The target is a thioredoxin family protein from Flavobacteriales.

Target sequence: MQTDKPKNTVIFIYTDWCNYCKAMENTTFKHKKIIDKLNNEYYFTMLNAEEKQDIKFCGKTFHFKPTGTNTGIQELAETLGNIDGRVSYPILVILNSKNEIIFQHSNFLNSSEMILILEKIYH

Starting minibinder sequence: MPNEEAKRLARELIDMAREALESGDIDVKEYADVVDELHGEVAESDEMVDLLVDVLYILNHMRPPSPENLRRIISILERVEEILNQ

The two are predicted to dock like this:
Amino acid sequence: MQTDKPKNTVIFIYTDWCNYCKAMENTTFKHKKIIDKLNNEYYFTMLNAEEKQDIKFCGKTFHFKPTGTNTGIQELAETLGNIDGRVSYPILVILNSKNEIIFQHSNFLNSSEMILILEKIYH
Amino acid sequence: MPNEEAKRLARELIDMAREALESGDIDVKEYADVVDELHGEVAESDEMVDLLVDVLYILNHMRPPSPENLRRIISILERVEEILNQ
Repeated sequence: MQTDKPKNTVIFIYTDWCNYCKAMENTTFKHKKIIDKLNNEYYFTMLNAEEKQDIKFCGKTFHFKPTGTNTGIQELAETLGNIDGRVSYPILVILNSKNEIIFQHSNFLNSSEMILILEKIYH
Repeated sequence: MPNEEAKRLARELIDMAREALESGDIDVKEYADVVDELHGEVAESDEMVDLLVDVLYILNHMRPPSPENLRRIISILERVEEILNQ
């Protein structure tokens, strides 16, 4: 839950089948400087785009939307992760303290790229 | 010796790709799982991480990999081995 504190929120949107997502989890998100920045300077969470449980966010409830027999997307992931009409994983979303999207990026980010993003957004 | 697990995984991936060239068959999910393990072992090297992302690009967008794509994967992994042996 976002408060009036000045910290921005970083959301990593992924799926269990996404190889780029696994790559970022095993590399970028294991980098100590990135872990330290996310823990100390941001609110950080990971969002499985195919999460079937309802998610409460900003006083709203977001549901899983089936799109085929065994496929679907969590409404929150669709809302936050839509970039130019597409949802292509992984997605990094940064929200300000008013929960407005201030940054979106799809596809892989290495550690150097992530550090630059986190430094720029923080200050 | 540092990076022994990374060297083992890189060699395993090269062998699997060479076997796929001979058989014409590759389990892409299994291959990608081993790439994920290697990614974790080289996580502090952006150069090797980016090389392995190139391997994942081939696996994600060129399914099944052609023989030419498999040879390209081998070349990328040989570059990773070269870096690990420096």

All structures and effects on binding described here are inferred by computation, not measured.

## Variant 1

The binder substitutions G40->E/Y57->R are predicted to destabilize the complex. In the starting design, G40 on helix 2 only grazes target N26, and Y57 on helix 3 has similarly little contact with target Y20. Both positions become charged, and the variant cannot be placed reliably on the target. Such marginal contacts do not explain the result, and the starting design remains the current lead.

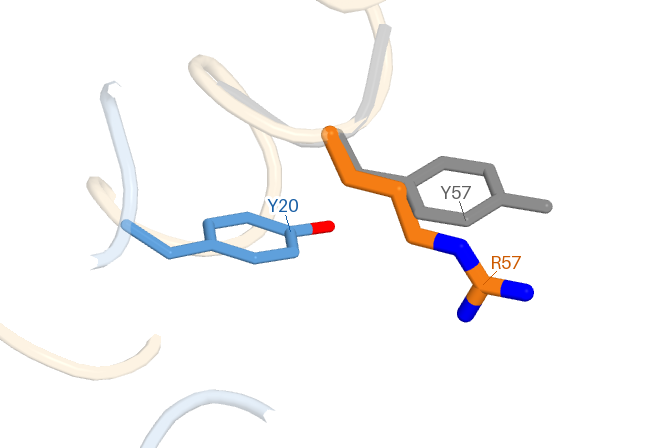
Y57->R near target Y20, overlaid on the starting pose, with the old side chain in gray, the new one in orange and target residues in blue. Here and below, any dashes link polar atoms that lie close in one sampled model; the discussion ignores those that don't recur across predictions.

## Variant 2

A32->E/D33->N is predicted to impair binding. On binder helix 2, A32 lies at the fringe of target N19, while D33 forms a salt bridge with target K22. Asparagine keeps the shape of aspartate without its charge, and glutamate adds charge and length next door. With no dependable binding pose, neither can be singled out, and both are dropped.

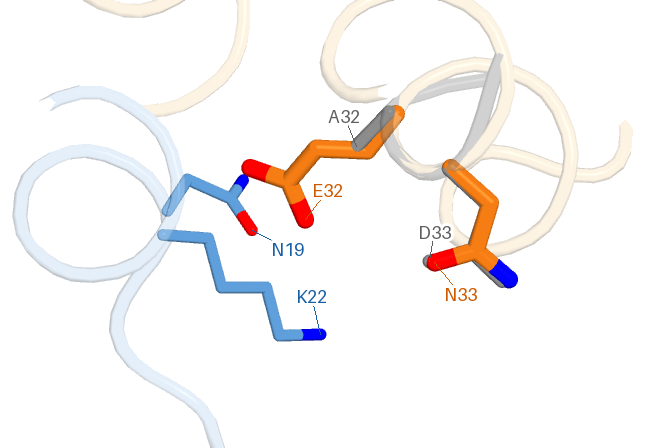
A32->E/D33->N with target N19 and K22, overlaid on the starting pose.

## Variant 3

With V53->I/Y57->R, the complex is predicted to be less stable. Binder V53 rests against the ring of target F108, and Y57 brushes target Y20. Isoleucine preserves valine's branched, nonpolar character, whereas arginine exchanges a ring for a flexible cation. The new pose is uncertain, leaving the cause open, and the current lead is unchanged.

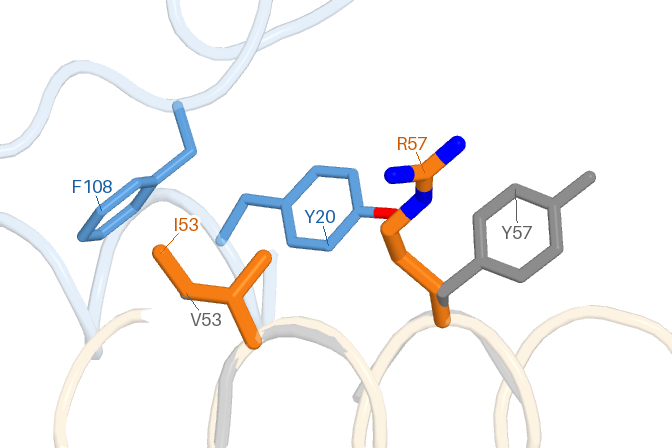
V53->I/Y57->R with target Y20 and F108, overlaid on the starting pose.

## Variant 4

G40->W/D50->L/V53->A is predicted to weaken binding. Leucine cannot reproduce the hydrogen bond from binder D50 to target N110, alanine offers target F108 less surface than valine, and tryptophan adds a large ring near target N26. Any of these might contribute, but no trustworthy pose emerges and none is kept.

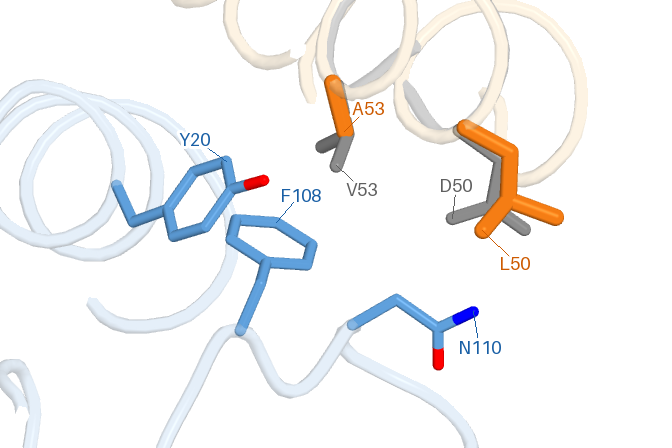
V53->A and D50->L with target Y20, F108 and N110, overlaid on the starting pose.

## Variant 5

Destabilization is predicted for D50->Y/V53->W/L56->I. In the current lead, these helix 3 residues meet target N110, F108 and the N19/Y20 pair, respectively. Two aromatic rings on successive turns may be too bulky for this face, although the lack of a well-defined pose leaves that an inference. The variant is set aside.

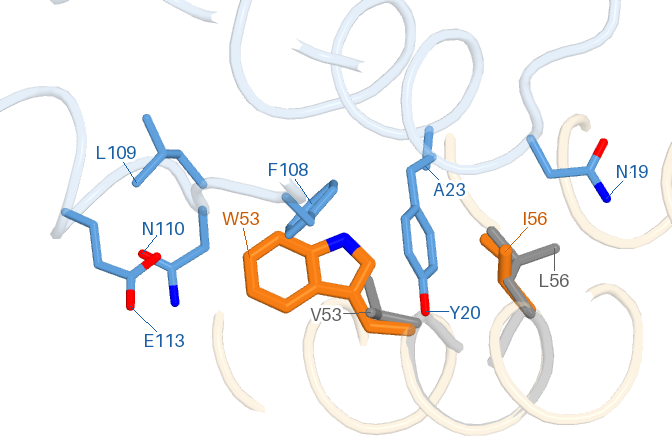
V53->W and L56->I near target N19, Y20, F108 and N110, overlaid on the starting pose.

## Variant 6

D36->L/G40->E is predicted to stabilize the complex greatly. Binder D36 lay against target K22; L36 keeps that contact and also reaches target A23. Leucine plausibly suits a surface made of lysine's hydrocarbon stem and alanine's methyl group. E40 now packs against target N26, which glycine hardly reached.

Elsewhere, binder Y57 settles onto target Y20, and the salt bridge between binder D33 and target K22 disappears, so that ion pair seems dispensable. G40->E also appeared in variant 1, with a different partner, but neither substitution has been isolated. Both pass into the new current lead.

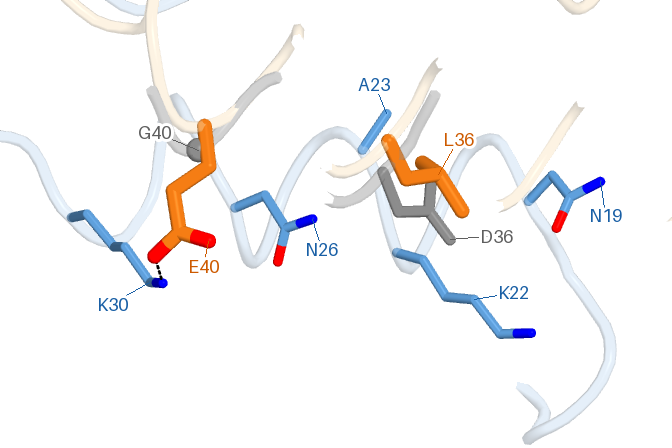
D36->L/G40->E with target N19, K22, A23, N26 and K30.

## Variant 7

V49->I/D50->L/V53->A is predicted to impair binding severely. In the current lead, V49 touches target T27 and F108, D50 hydrogen-bonds to target N110, and V53 contacts target Y20 and F108. Enlarging one valine, shrinking the other and removing the polar group between them may spoil the fit of helix 3. No reliable pose results, and the substitutions are discarded.

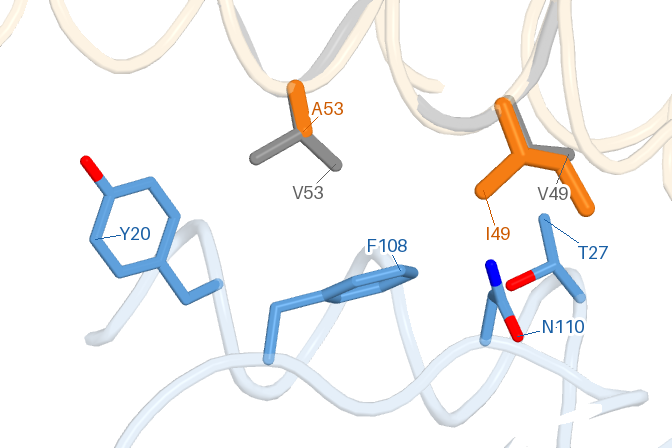
V53->A and V49->I with target Y20, T27, F108 and N110, overlaid on the current lead's pose.

## Variant 8

A large loss of stability is predicted for A43->K/V53->I. Binder A43 sits in the loop between helices 2 and 3, against target T27, and V53 lies on target Y20 and F108. Both side chains grow, and the binder's placement becomes uncertain. The old contacts offer no clear reason for so large an effect. The current lead stands.

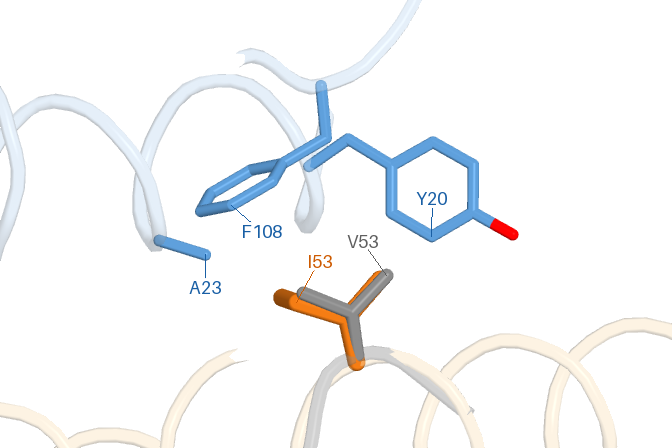
V53->I with target Y20, A23 and F108, overlaid on the current lead's pose.

## Variant 9

L36->F/E40->K/V53->H is predicted to destabilize the complex markedly. Phenylalanine puts a rigid ring where leucine met target K22 and A23, and histidine brings polarity to target Y20 and F108. Lysine reverses the charge beside target N26, possibly unwelcome near target K22 and K30. Without a credible pose these effects cannot be separated, and none of the substitutions is retained.

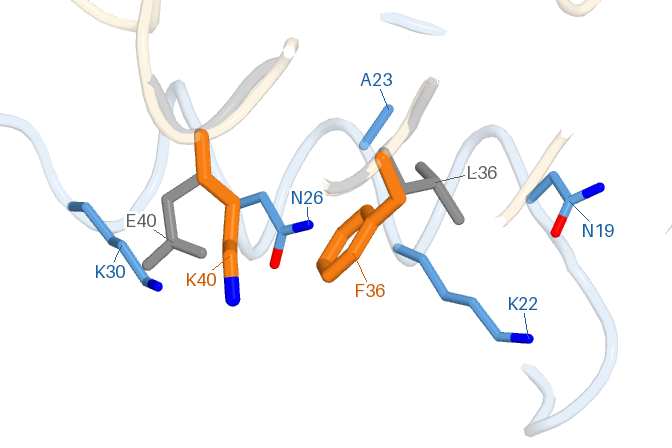
L36->F and E40->K with target K22, A23, N26 and K30, overlaid on the current lead's pose.

## Variant 10

For E40->Q/V53->I/L56->M, much weaker binding is predicted. Each substitution is conservative: glutamine removes a charge beside target N26, isoleucine adds one carbon at target Y20 and F108, and methionine offers an unbranched chain to target N19 and Y20. Yet the modelled pose is unreliable, for reasons the contacts do not reveal. The current lead is kept.

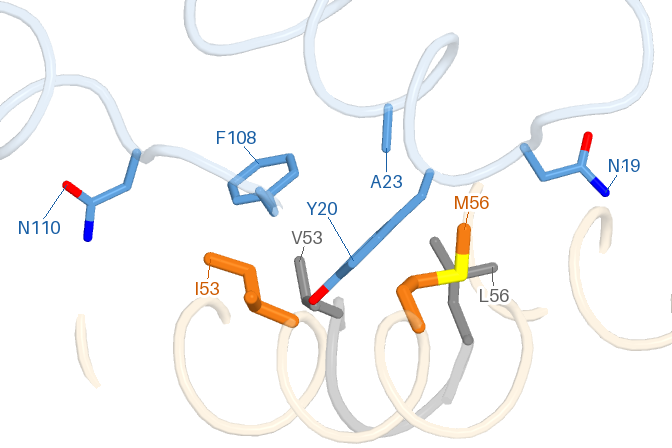
L56->M and V53->I with target N19, Y20 and F108.

## Variant 11

E40->H/A43->Q/D50->M is predicted to reduce stability sharply. The binder gives up the carboxylates facing target N26 and N110, and gains a longer side chain at target T27. Methionine is a poor substitute for aspartate as a hydrogen-bond acceptor, and lost negative charge may matter near the target's lysines. No pose is firm enough to check either idea, and the variant is dropped.

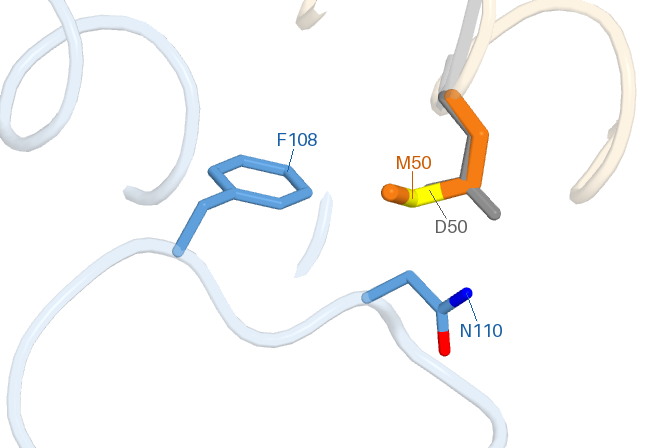
D50->M with target F108 and N110, overlaid on the current lead's pose.

## Variant 12

Binding is predicted to suffer heavily with L36->Q/D46->Q/Y57->L. Binder D46 contacts target N110 and hydrogen-bonds to the backbone of target S111 and S112, as well as to the S112 side chain. A short carboxylate suits these exposed donors at the start of a helix, and longer, neutral glutamine may serve them poorly. The variant also makes position 36 polar and removes the ring facing target Y20. It has no convincing pose and is not carried forward.

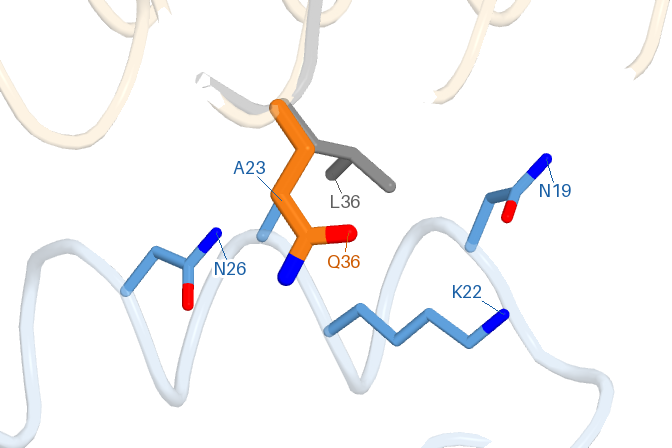
L36->Q with target N19, K22, A23 and N26, overlaid on the current lead's pose.

## Variant 13

L21->I/Y31->M/H39->M is predicted to improve binding substantially. Binder H39 contacted target A23 and T27; M39 keeps both and extends to target F108, while binder V53 loses touch with target Y20. Flexible, nonpolar methionine appears well matched to this patch of methyl groups and an aromatic ring.

Positions 21 and 31, on binder helices 1 and 2, have no persistent target contact before or after. They could still act through the binder's fold, so M39 cannot take sole credit. This variant becomes the current lead.

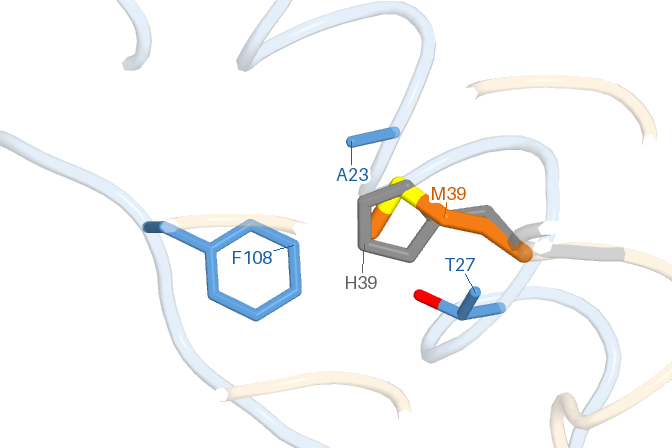
H39->M with target A23, T27 and F108.

## Variant 14

L36->I/V49->T is predicted to destabilize the complex strongly. Binder L36 packed against target K22 and A23, with its backbone hydrogen-bonded to target N26; I36 instead touches target N19 and K22. T49 keeps valine's contact with target F108 but loses target T27.

Binder M39 also leaves T27, and binder D46 loses its bonds to the target backbone at S111 and S112. Moving a branch point and exchanging a methyl for a hydroxyl may together unseat the binder. Neither substitution is kept.

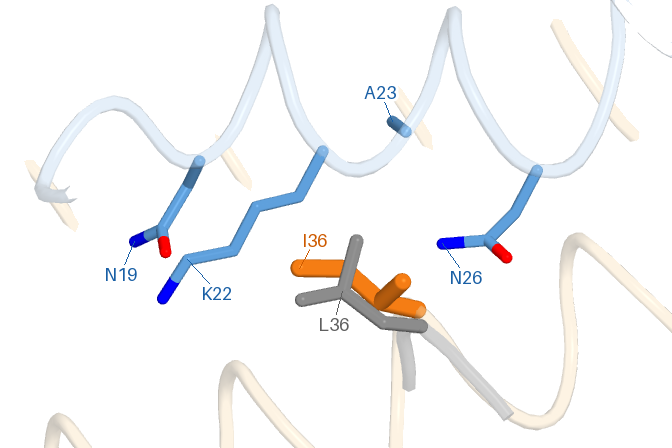
L36->I with target N19, K22, A23 and N26.

## Variant 15

A43->K/V53->I is predicted to leave binding essentially unchanged. Binder K43 retains alanine's contact with target T27 and adds target K30, which binder E40 now touches too. I53 meets target F108 as valine did. The added contacts bring no net gain, and the current lead stays. The same pair was predicted to be very damaging in variant 8, so its effect appears to depend on the surrounding sequence.

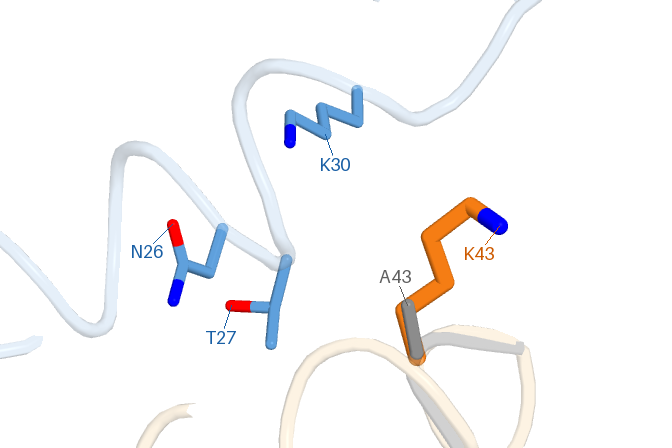
A43->K with target N26, T27 and K30.

## Variant 16

L13->A/A43->K/Y57->R is predicted to stabilize the complex. Binder K43 again spans target T27 and K30, presumably through its hydrocarbon stem, and binder E40 again gains K30. R57 only skims target Y20, where tyrosine had packed, and position 13 on helix 1 makes no lasting target contact with either side chain.

Since the K30 contacts also arose in variant 15, they do not explain the gain by themselves. Y57->R, part of the unfavorable variants 1 and 3, is at least tolerated here. All three substitutions are carried forward.

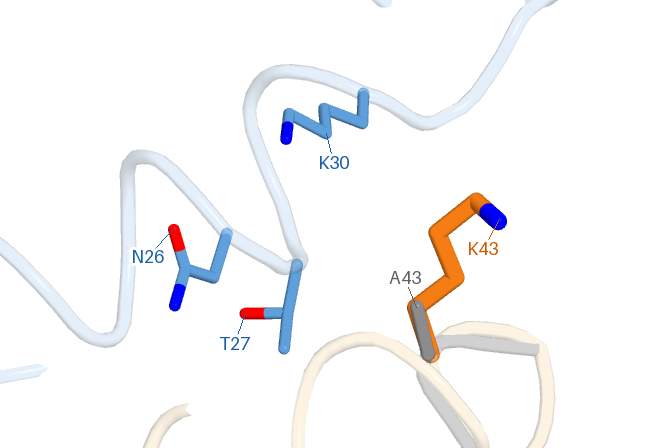
A43->K with target N26, T27 and K30, as modelled in variant 16.

## What the predictions favor

Variant 16 is the best design overall, with a confidently modelled interface and much better predicted binding than the starting design. It carries L13->A/L21->I/Y31->M/D36->L/H39->M/G40->E/A43->K/Y57->R.

Final sequence: MPNEEAKRLAREAIDMAREAIESGDIDVKEMADVVLELMEEVKESDEMVDLLVDVLRILNHMRPPSPENLRRIISILERVEEILNQ

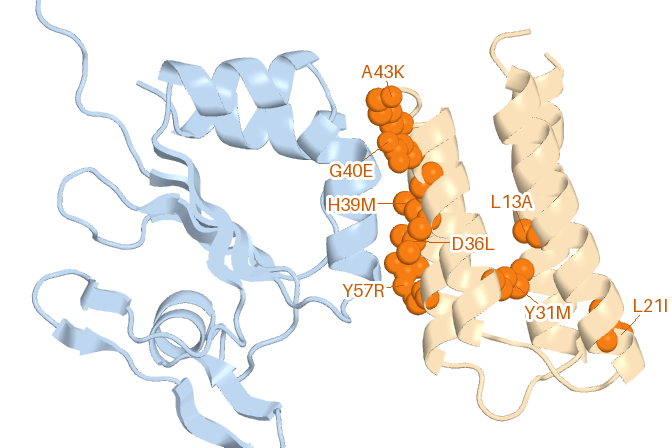
The final complex, with the target in pale blue, the binder in pale orange and side chains that differ from the start as orange spheres.

The predictions favor a nonpolar center of medium-sized side chains: binder L36 on target K22 and A23, M39 across target A23, T27 and F108, V49 on target T27 and F108, and V53 on target Y20 and F108.

Around it, they favor acidic residues with defined partners. Binder E40 packs against target N26 and forms a salt bridge with target K30, D46 hydrogen-bonds to target S111 and S112, and D50 to target N110. Binder position 43 accommodates lysine beside target T27 and K30, while the early salt bridge at 33 and the aromatic ring at 57 appear unnecessary.

The predictions argue against giving up the carboxylates at binder positions 40, 46 and 50, replacing leucine at 36 or valine at 49, or putting alanine or a ring at 53. Because every substitution came with others, these preferences describe combinations more securely than single residues.